Student: The target is the head-tail connector protein from Paenibacillus larvae, possibly just one domain of it.
Target sequence: GDQTLSTLLESAKEYLANTGVKESNNYLYKLAVMVWVSIYYEMDDRTLDKLKQSLQTMILQLREVPAT
The binder is an antibody Fv, with residues numbered sequentially along each chain as shown.
Starting heavy and light chains: VH: EVQLQESGPSLVKPSQTLSLTCSVTGVSITKRDWNWIRKFPGNKFEYMGYIDYVGWTNYNPSLKSRISFTRDTSKNQFYLKLNSVTTEDTATYYCAIMLEWIWGAGTTVTVSS VL: DVVMTQSPVSLPVSLGDQASISCRSSQSLLTVQGDNNLHWFLQKPGQSPKLLIYKASNRYSGVPDRFSGSGSGTDFTFKISRVEAEDLGVYFCFQALTLPLTFGGGTKLEIK

This is the structural model for those sequences.
């Protein structure tokens, strides 16, 4: 339900924060959150691999390095 | 204070599997991305890949058929295995959190008959 | 893979000299956010790498202001305005725009 999706959205934000991506209103950030959530529901291995690759590309684009 | 320490054999024979451990203190490995990097003689660094805090891995394609990363969250350790080593795998191996620029001291592995 | 080309390989200097190191990438390192994912670090013998400059031009915490970086896209420069004995070692650039991360070949800063 709504509570499950809310929990997944918070988990996506936590994942991204731990990779060095700060929460923002940036479209790419919002897309990264949605891709993370999509990975959670994906059953097909090839699609899962493509989603993970896309997520990593977005993280590298969004990452603030070094974190001070 | 976060600290990383590499451990494993200093000498491995060709065709064997190299196994290294990174022991982490000061933070749980269920946080961050956990990286392996190696430095060859002659000042050449090669990024080997990472295992992230949920257990997802990314490997350098140059090593893809020979390498695997695993972890043990209860021991707060993550691991590298590199199969079928040759003398070209002789290097100093580092574990690191690249985001925060925290590196282990490195462990030198020689692959020799 | 993004190829990182660093020059010179060896840079002999006298203490107090300026030093300049070049790094070129085979593709643009400019992000969609307008910064460059190009970083510089120093490694001294027996020590772990020490980050100096991140995102082309920002000094890392604790790094003296005699160290600077500049450039954008594919061409980057690292400078030391007045070399001190503690600055000797091997300097590297690396890119963090795409995986795998890739590194320059290093520049050994040494006394003439």
């Amino acid at each position: 339900g709504d509570q499950t999706l809310s929990t997944l959205l918070e988990s996506a934000k936590e994942y991204l924060a731990n990779t060095g991506v700060k929460e923002s209103n940036n479209y790419l950030y919002k897309l990264a959150v949605m891709v993370w959530v999509s990975i959670y529901y994906e059953m097909d291995d090839r699609t899962l691999d493509k989603l993970k690759q896309s997520l990593q590309t977005m993280i590298l684009q969004l990452r603030e390095v070094p974190a001070t | 204070e976060v600290q990383l320490q590499e451990s494993g054999p200093s000498l491995v024979k060709p065709s064997q599997t190299l196994s290294l451990t990174c022991s982490v203190t000061g933070v749980s490995i269920t946080k961050r991305d956990w990286n392996w990097i190696r430095k060859f003689p002659g000042n050449k660094f090669e990024y080997m890949g990472y295992i992230d805090y949920v257990g997802w891995t990314n490997y350098n394609p140059s090593l893809k058929s020979r390498i695997s990363f695993t972890r043990d969250t209860s021991k707060n350790q993550f691991y590298l295995k590199l199969n079928s080593v040759t003398t070209e795998d002789t290097a100093t191996y580092y574990c690191a959190i690249m985001l925060e620029w925290i590196w282990g001291a490195g462990t030198t592995v020689t692959v020799s008959s | 893979d993004v190829v990182m080309t660093q020059s010179p390989v060896s840079l002999p200097v006298s203490l107090g000299d300026q030093a300049s190191i070049s790094c070129r990438s085979s593709q643009s390192l400019l992000t969609v956010q307008g910064d460059n994912n190009l970083h510089w670090f120093l490694q001294k013998p027996g020590q772990s790498p020490k980050l100096l400059i991140y995102k082309a031009s920002n000094r890392y915490s604790g790094v003296p202001d005699r160290f600077s970086g500049s450039g954008s896209g594919t061409d980057f420069t690292f400078k030391i305005s007045r070399v001190e004995a503690e600055d000797l070692g091997v300097y590297f650039c690396f890119q963090a725009l795409t995986l795998p991360l890739t590194f320059g070949g290093g520049t050994k800063l040494e006394i003439k």
All the structures and binding effects discussed here come from calculation, not from experiment. Rate heavy Y50H, in CDR-H2, as a modification to the binder's binding.

Tutor: Beneficial, most likely: the variant is predicted to bind better, so H50 enters the parent sequence. In the model, Y50 hydrogen-bonds to the target's Q56 and rests against it; H50 keeps the contact but not the bond. That loss doesn't explain a gain. All one can infer is that a smaller, still polar ring suits a polar neighbour like Q56.

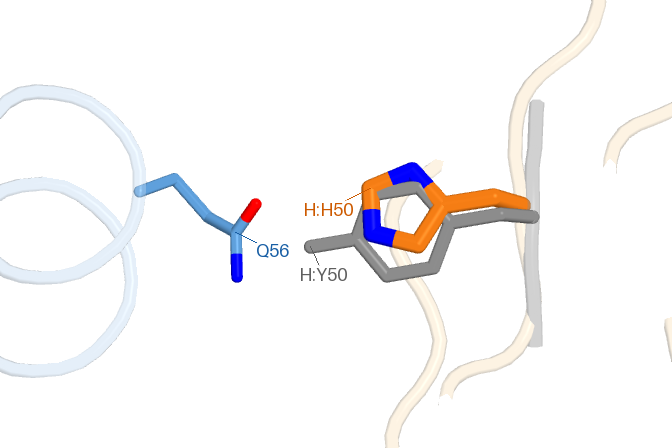
Heavy Y50H beside the target's Q56, with the old side chain in gray, the new one in orange and the target's residues in blue. Dashes in these pictures mark polar contacts in a single prediction; a bond that most other predictions lack is treated as absent in the text.

Student: Briefly: heavy Y53N, also in CDR-H2, and binding?

Tutor: Improves it, by prediction, and N53 joins H50 in the parent sequence. Both side chains hydrogen-bond to the backbone of the target's Y15 and touch Y15 and N18. Asparagine does the same work with a smaller, polar group, which perhaps fits better beside N18. The contact list, being unchanged, doesn't show where the gain arises.

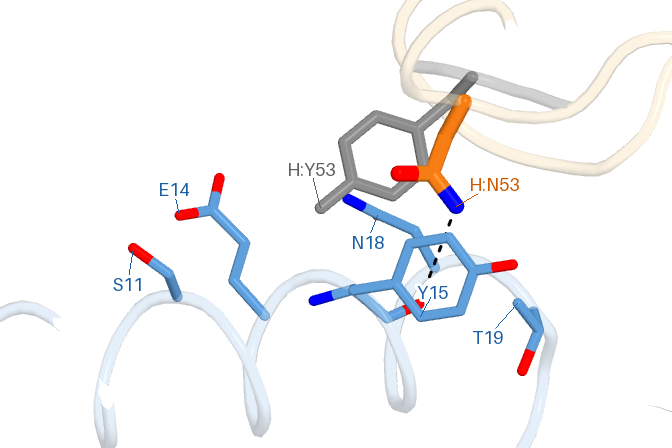
Heavy Y53N near the target's Y15 and N18, with S11, E14 and T19 also drawn.

Student: Rate light Q33N, in CDR-L1: helps, hurts, or neutral?

Tutor: Neutral, as predicted, so the parent sequence stays as it was. Q33's side chain bonds to the target's N26 and to the backbone of Q61. The shorter N33 keeps only the N26 bond. Since the forecast doesn't move, the bond to Q61 probably adds little here.

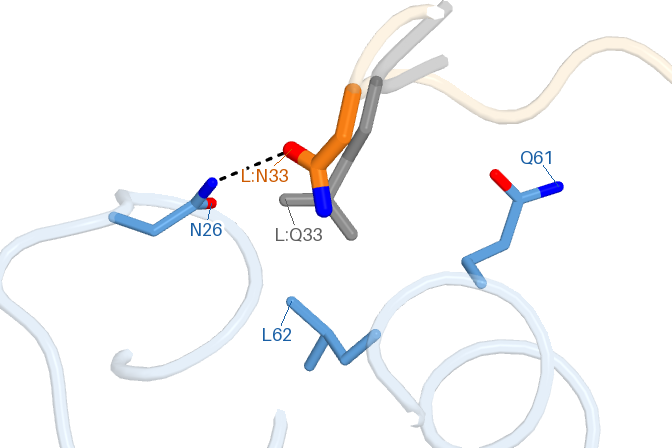
Light Q33N with the target's N26, Q61 and L62.

Student: Can you tell me whether heavy R32N, in CDR-H1, improves or worsens binding to the target?

Tutor: It is predicted to worsen it, and the parent sequence keeps R32. R32 holds the target's N18 twice: backbone to backbone, and from its side chain to N18's backbone. N32 loses both hydrogen bonds and only grazes N18. Losing both at once is a likely reason for the weaker forecast.

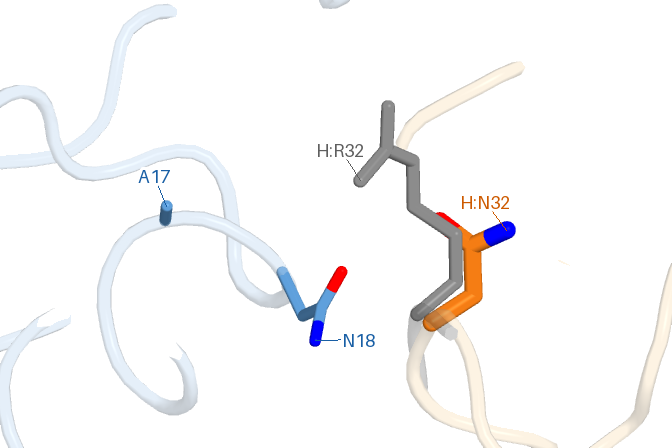
Heavy R32N with the target's A17 and N18.

Student: Does heavy D33N, next door in CDR-H1, confer improved recognition of the target?

Tutor: No, recognition is expected to worsen, so D33 stays. Its negative charge forms a salt bridge with the target's positive R63. Asparagine is similar in size but uncharged, and is left with only light contact with N18, T19, Q56 and R63. The neighbouring R32 also loses its side-chain bond to N18's backbone. The lost charge pair is the likely main cause, though that second loss may contribute.

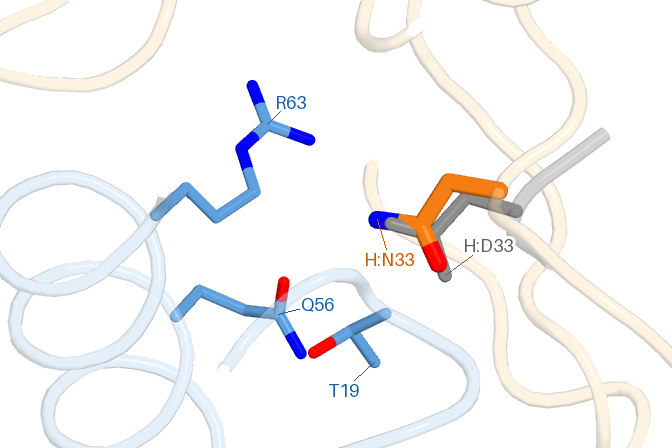
Heavy D33N with the target's T19, Q56 and R63.

Student: What consequence does light K55R, in CDR-L2, have for the binding of the binder to the target?

Tutor: None that the prediction shows; the parent sequence is unchanged. K55 bonds to the backbone of the target's R63, whereas R55 reaches the backbone of V65 instead. Around it, heavy L99 and light H39 now touch V65, and light Q33 exchanges its bond to N26 for one to L62's backbone. One positive side chain replaces another, and the gains and losses seem to balance.

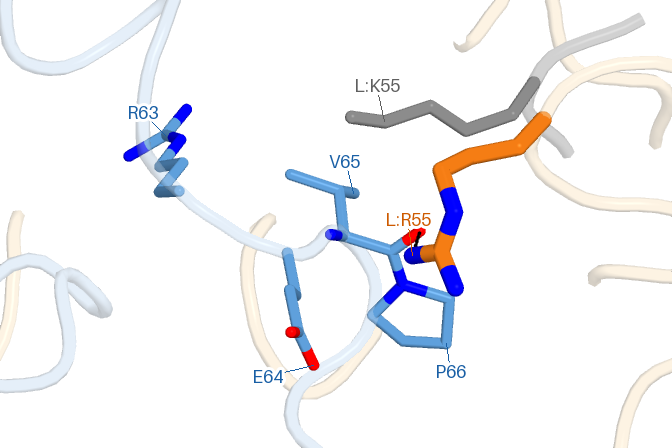
Light K55R with the target's R63, E64, V65 and P66.

Student: Rate heavy V54A, in CDR-H2, as a modification to the binder's binding.

Tutor: Neutral, most likely, so V54 remains in the parent sequence. Valine lies against the target's Y15, and the smaller alanine still does. Both are nonpolar, and the bulk that is trimmed away apparently matters little.

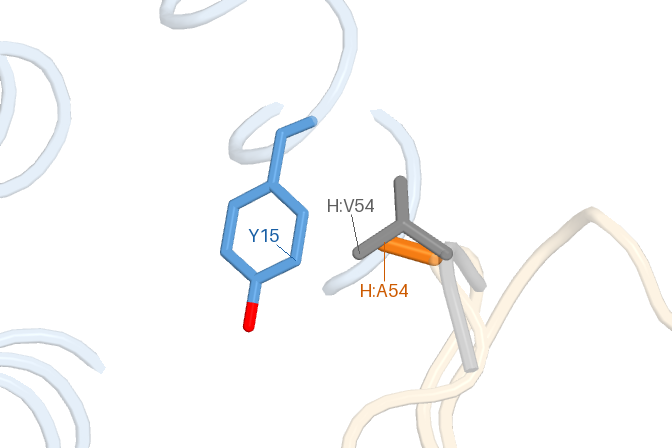
Heavy V54A with the target's Y15.

Student: Briefly: heavy L99P, in CDR-H3, and binding?

Tutor: It improves it, according to the prediction, and P99 is carried forward with H50 and N53. L99 sits against the target's G20 and R63. P99 keeps R63, gives up G20 and gains P66, while the adjacent heavy E100 also comes to rest on P66. The added contact with nonpolar P66 may be what helps.

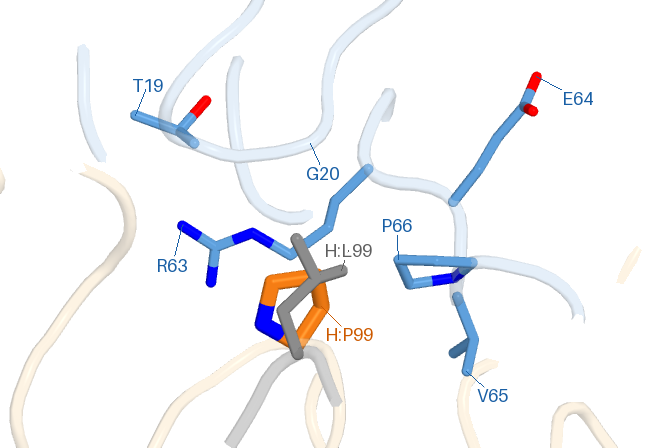
Heavy L99P with the target's T19, G20, R63, E64, V65 and P66.

Student: Rate heavy N58D, in CDR-H2: helps, hurts, or neutral?

Tutor: Neutral, by prediction, and N58 stays. Either residue makes only marginal contact with the target's Q56. Heavy P99 picks up a contact with T19, without any visible benefit. A new negative charge probably counts for little where the side chain has so little to meet.

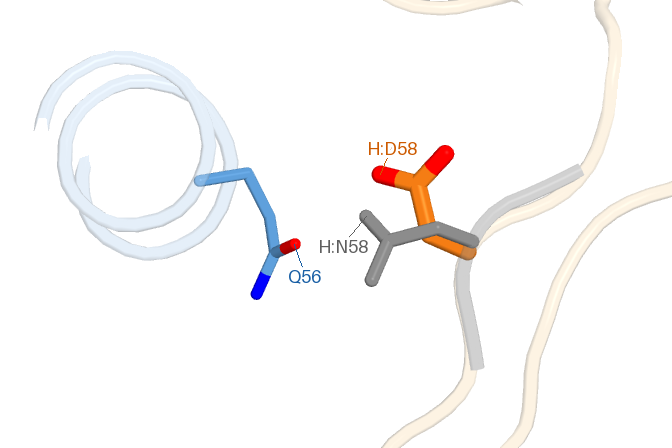
Heavy N58D with the target's Q56.

Student: Can you tell me whether light Q33T improves or worsens binding to the target?

Tutor: Neither; it looks neutral in the prediction, and Q33 is retained. In the current parent sequence, Q33 bonds to the backbone of the target's L62 and rests on L62. The shorter T33 loses that bond and merely skims N26, Q61 and L62, while light T31 gains contact with Q61. As with Q33N, losing a side-chain bond to the target's backbone here carries no predicted cost.

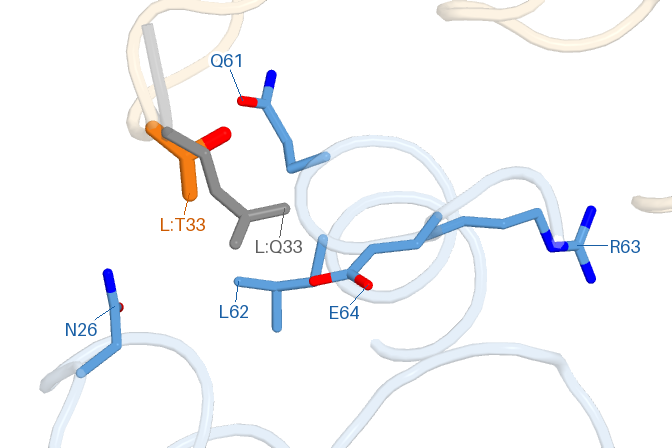
Light Q33T with the target's N26, Q61, L62, R63 and E64.

Student: Does heavy M98R, in CDR-H3, confer improved recognition of the target?

Tutor: No, recognition is predicted to worsen, so M98 stays. Methionine lies against the target's R63. R98 still touches it, but now brings one positive charge close to another. Repulsion between the two is the likely reason.

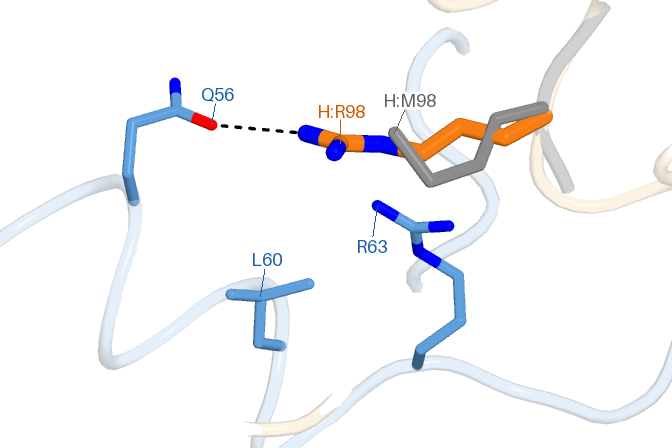
Heavy M98R with the target's Q56, L60 and R63.

Student: What consequence does heavy N58Y have for the binding of the binder to the target?

Tutor: None is expected; binding is predicted to stay level, and N58 remains. N58 hardly meets the target's Q56, and Y58 finds no lasting contact at all. Together with N58D, this suggests a position at the margin, where neither charge nor a large aromatic ring gains a foothold.

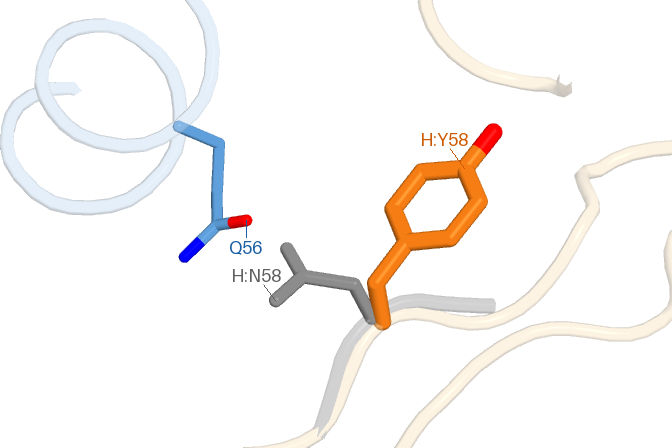
Heavy N58Y with the target's Q56.

Student: Rate light L97F, in CDR-L3, as a modification to the binder's binding.

Tutor: Neutral, most likely, and the parent sequence keeps L97. Both side chains rest on the target's Q61. Elsewhere, light T31 gains contact with Q61, while light V32 loses its packing there and heavy K31 loses N18. The aromatic ring seems to offer Q61 nothing that leucine doesn't.

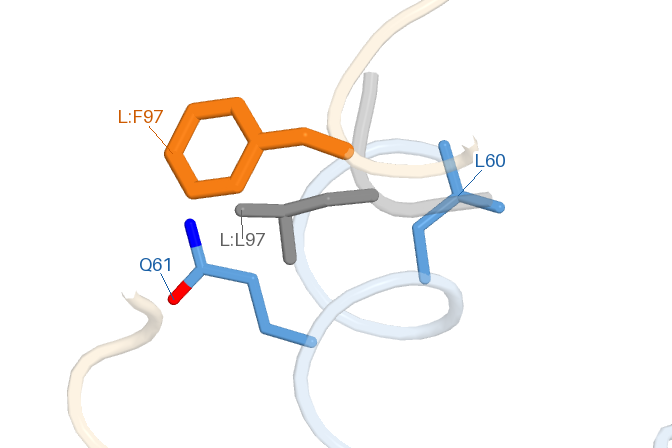
Light L97F with the target's L60 and Q61.

Student: Briefly: heavy R32Q and binding?

Tutor: It impairs it, by prediction, so R32 stays. Q32 keeps the backbone-to-backbone hydrogen bond with the target's N18 but loses the side-chain bond to N18's backbone. That loss, along with the positive charge, may account for the decline, but the contacts alone don't settle it.

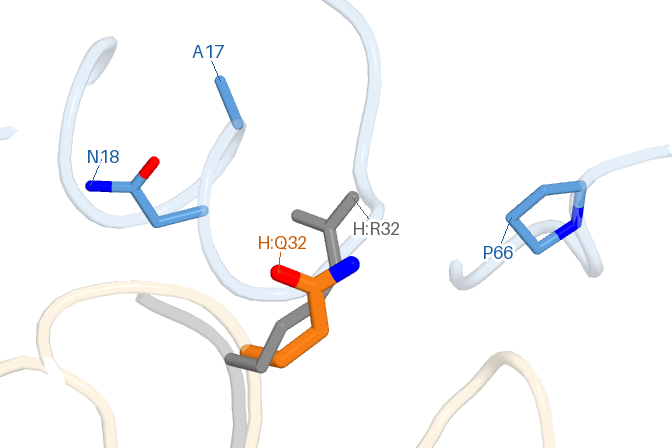
Heavy R32Q with the target's A17, N18 and P66.

Student: Rate light S61A, in CDR-L2: helps, hurts, or neutral?

Tutor: Neutral, as predicted; S61 stays. Serine just reaches the target's T68, and alanine just reaches A67. With so slight a contact either way, removing the hydroxyl probably has little to disturb.

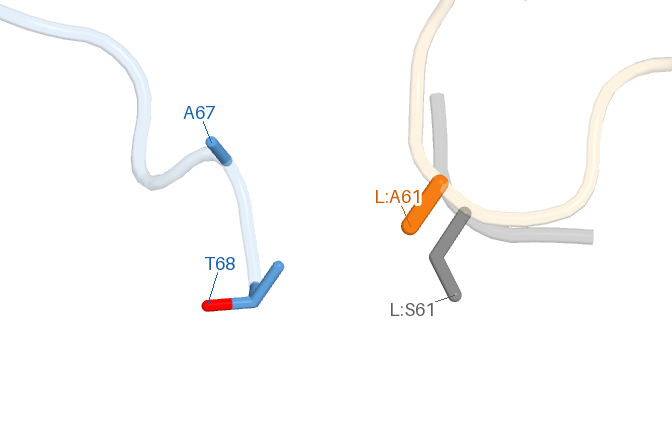
Light S61A with the target's A67 and T68.

Student: Can you tell me whether heavy T30Q, in CDR-H1, improves or worsens binding to the target?

Tutor: Neither, by prediction, and T30 is kept. Threonine and the longer glutamine both stay at the fringe of the target's N18. Extra polar length evidently finds no firm partner there.

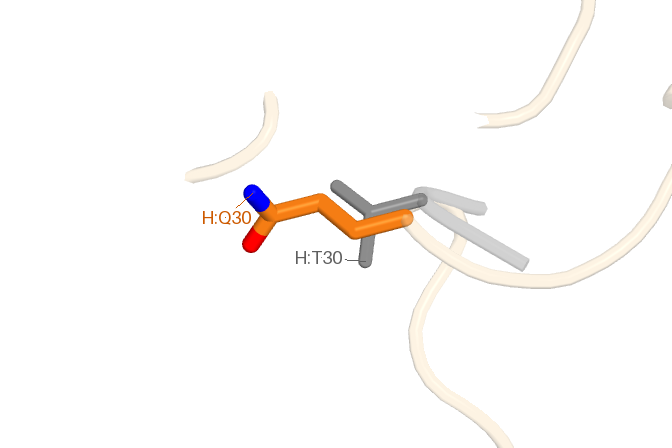
Heavy T30Q, where no target residue is close enough to be drawn.

Student: Does light L97W confer improved recognition of the target?

Tutor: No; recognition is predicted to be unaffected, so L97 remains. W97 still lies on the target's Q61, and the side effects match those of L97F: light T31 gains Q61, light V32 loses its packing there and heavy K31 loses N18. Even the largest aromatic side chain seems to add nothing useful at this spot.

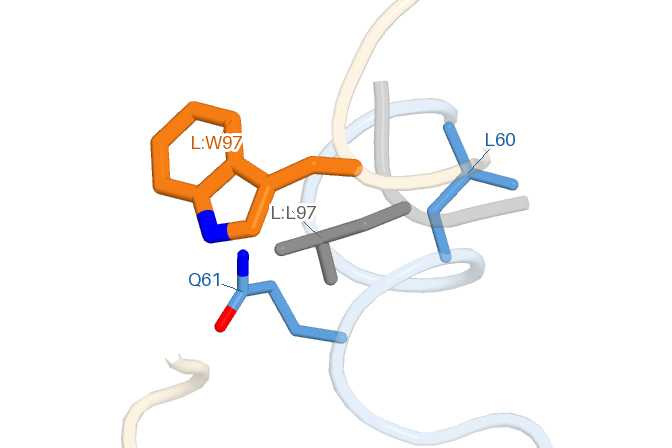
Light L97W with the target's L60 and Q61.

Student: What consequence does heavy R32S have for the binding of the binder to the target?

Tutor: None, according to the prediction; binding holds level and the parent sequence keeps R32. S32 retains the backbone-to-backbone bond with the target's N18 and loses the side-chain one, and heavy K31 no longer touches N18. R32Q keeps and loses the same bonds at this position yet is predicted to be worse, so the contacts don't explain the difference.

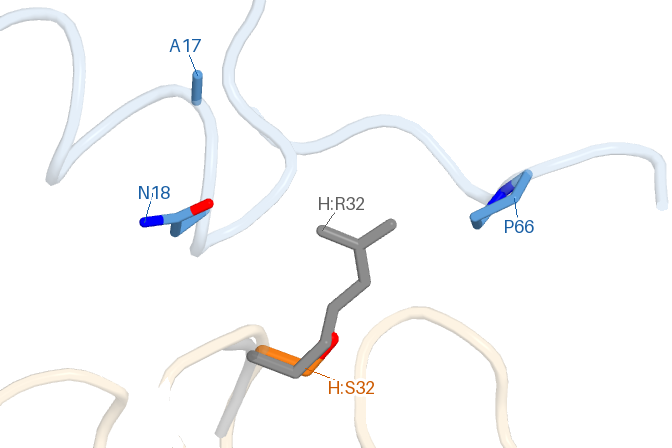
Heavy R32S with the target's A17, N18 and P66.

Student: Which sequence does that leave as the overall best?

Tutor: The one carrying heavy Y50H+Y53N+L99P, with the light chain untouched. It is predicted to bind far better than the starting design, though its modelled interface earns only moderate confidence.
Final heavy and light chains: VH: EVQLQESGPSLVKPSQTLSLTCSVTGVSITKRDWNWIRKFPGNKFEYMGHIDNVGWTNYNPSLKSRISFTRDTSKNQFYLKLNSVTTEDTATYYCAIMPEWIWGAGTTVTVSS VL: DVVMTQSPVSLPVSLGDQASISCRSSQSLLTVQGDNNLHWFLQKPGQSPKLLIYKASNRYSGVPDRFSGSGSGTDFTFKISRVEAEDLGVYFCFQALTLPLTFGGGTKLEIK

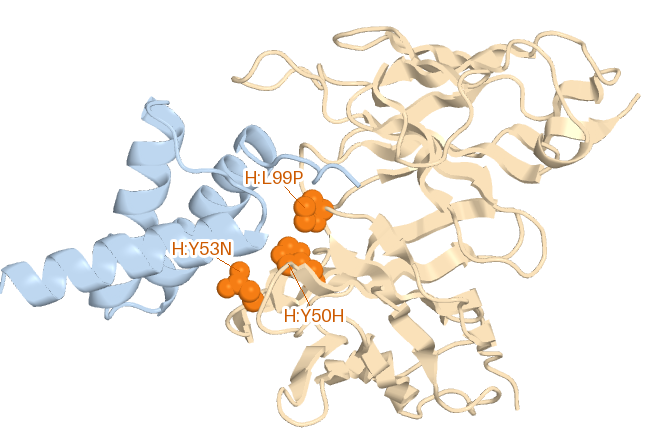
The whole final complex, with the target in pale blue, the binder in pale orange and the side chains that differ from the start as orange spheres.

Student: So what does this target want from a binder?

Tutor: The predictions favor a heavy chain that matches the target's charge and keeps its contacts compact. Position 33 wants a negative side chain facing the target's R63, and position 98 should avoid a positive one near that same residue. At position 32, arginine is the safe choice beside N18: asparagine and glutamine are predicted to hurt, though serine is tolerated.

In CDR-H2, the predictions prefer histidine to tyrosine at 50, near Q56, and asparagine to tyrosine at 53, near Y15 and N18. In CDR-H3, they prefer proline to leucine at 99, where it meets R63 and P66. Why the two CDR-H2 changes help remains unclear from the contacts.

Heavy W56 lies against Y15, W36, I39 and K52, and heavy D52 bonds to Y15. Both look important, but no mutation tests them. The same holds for light V32, N37 and L99, which meet Q61, L60 and Q56.

Heavy 30, 54 and 58 and light 33, 55, 61 and 97 tolerate every change tried. Avoid expecting much from extra bulk at light 97 or heavy 58, or from counting hydrogen bonds alone: Y50H loses one and is still predicted to improve binding.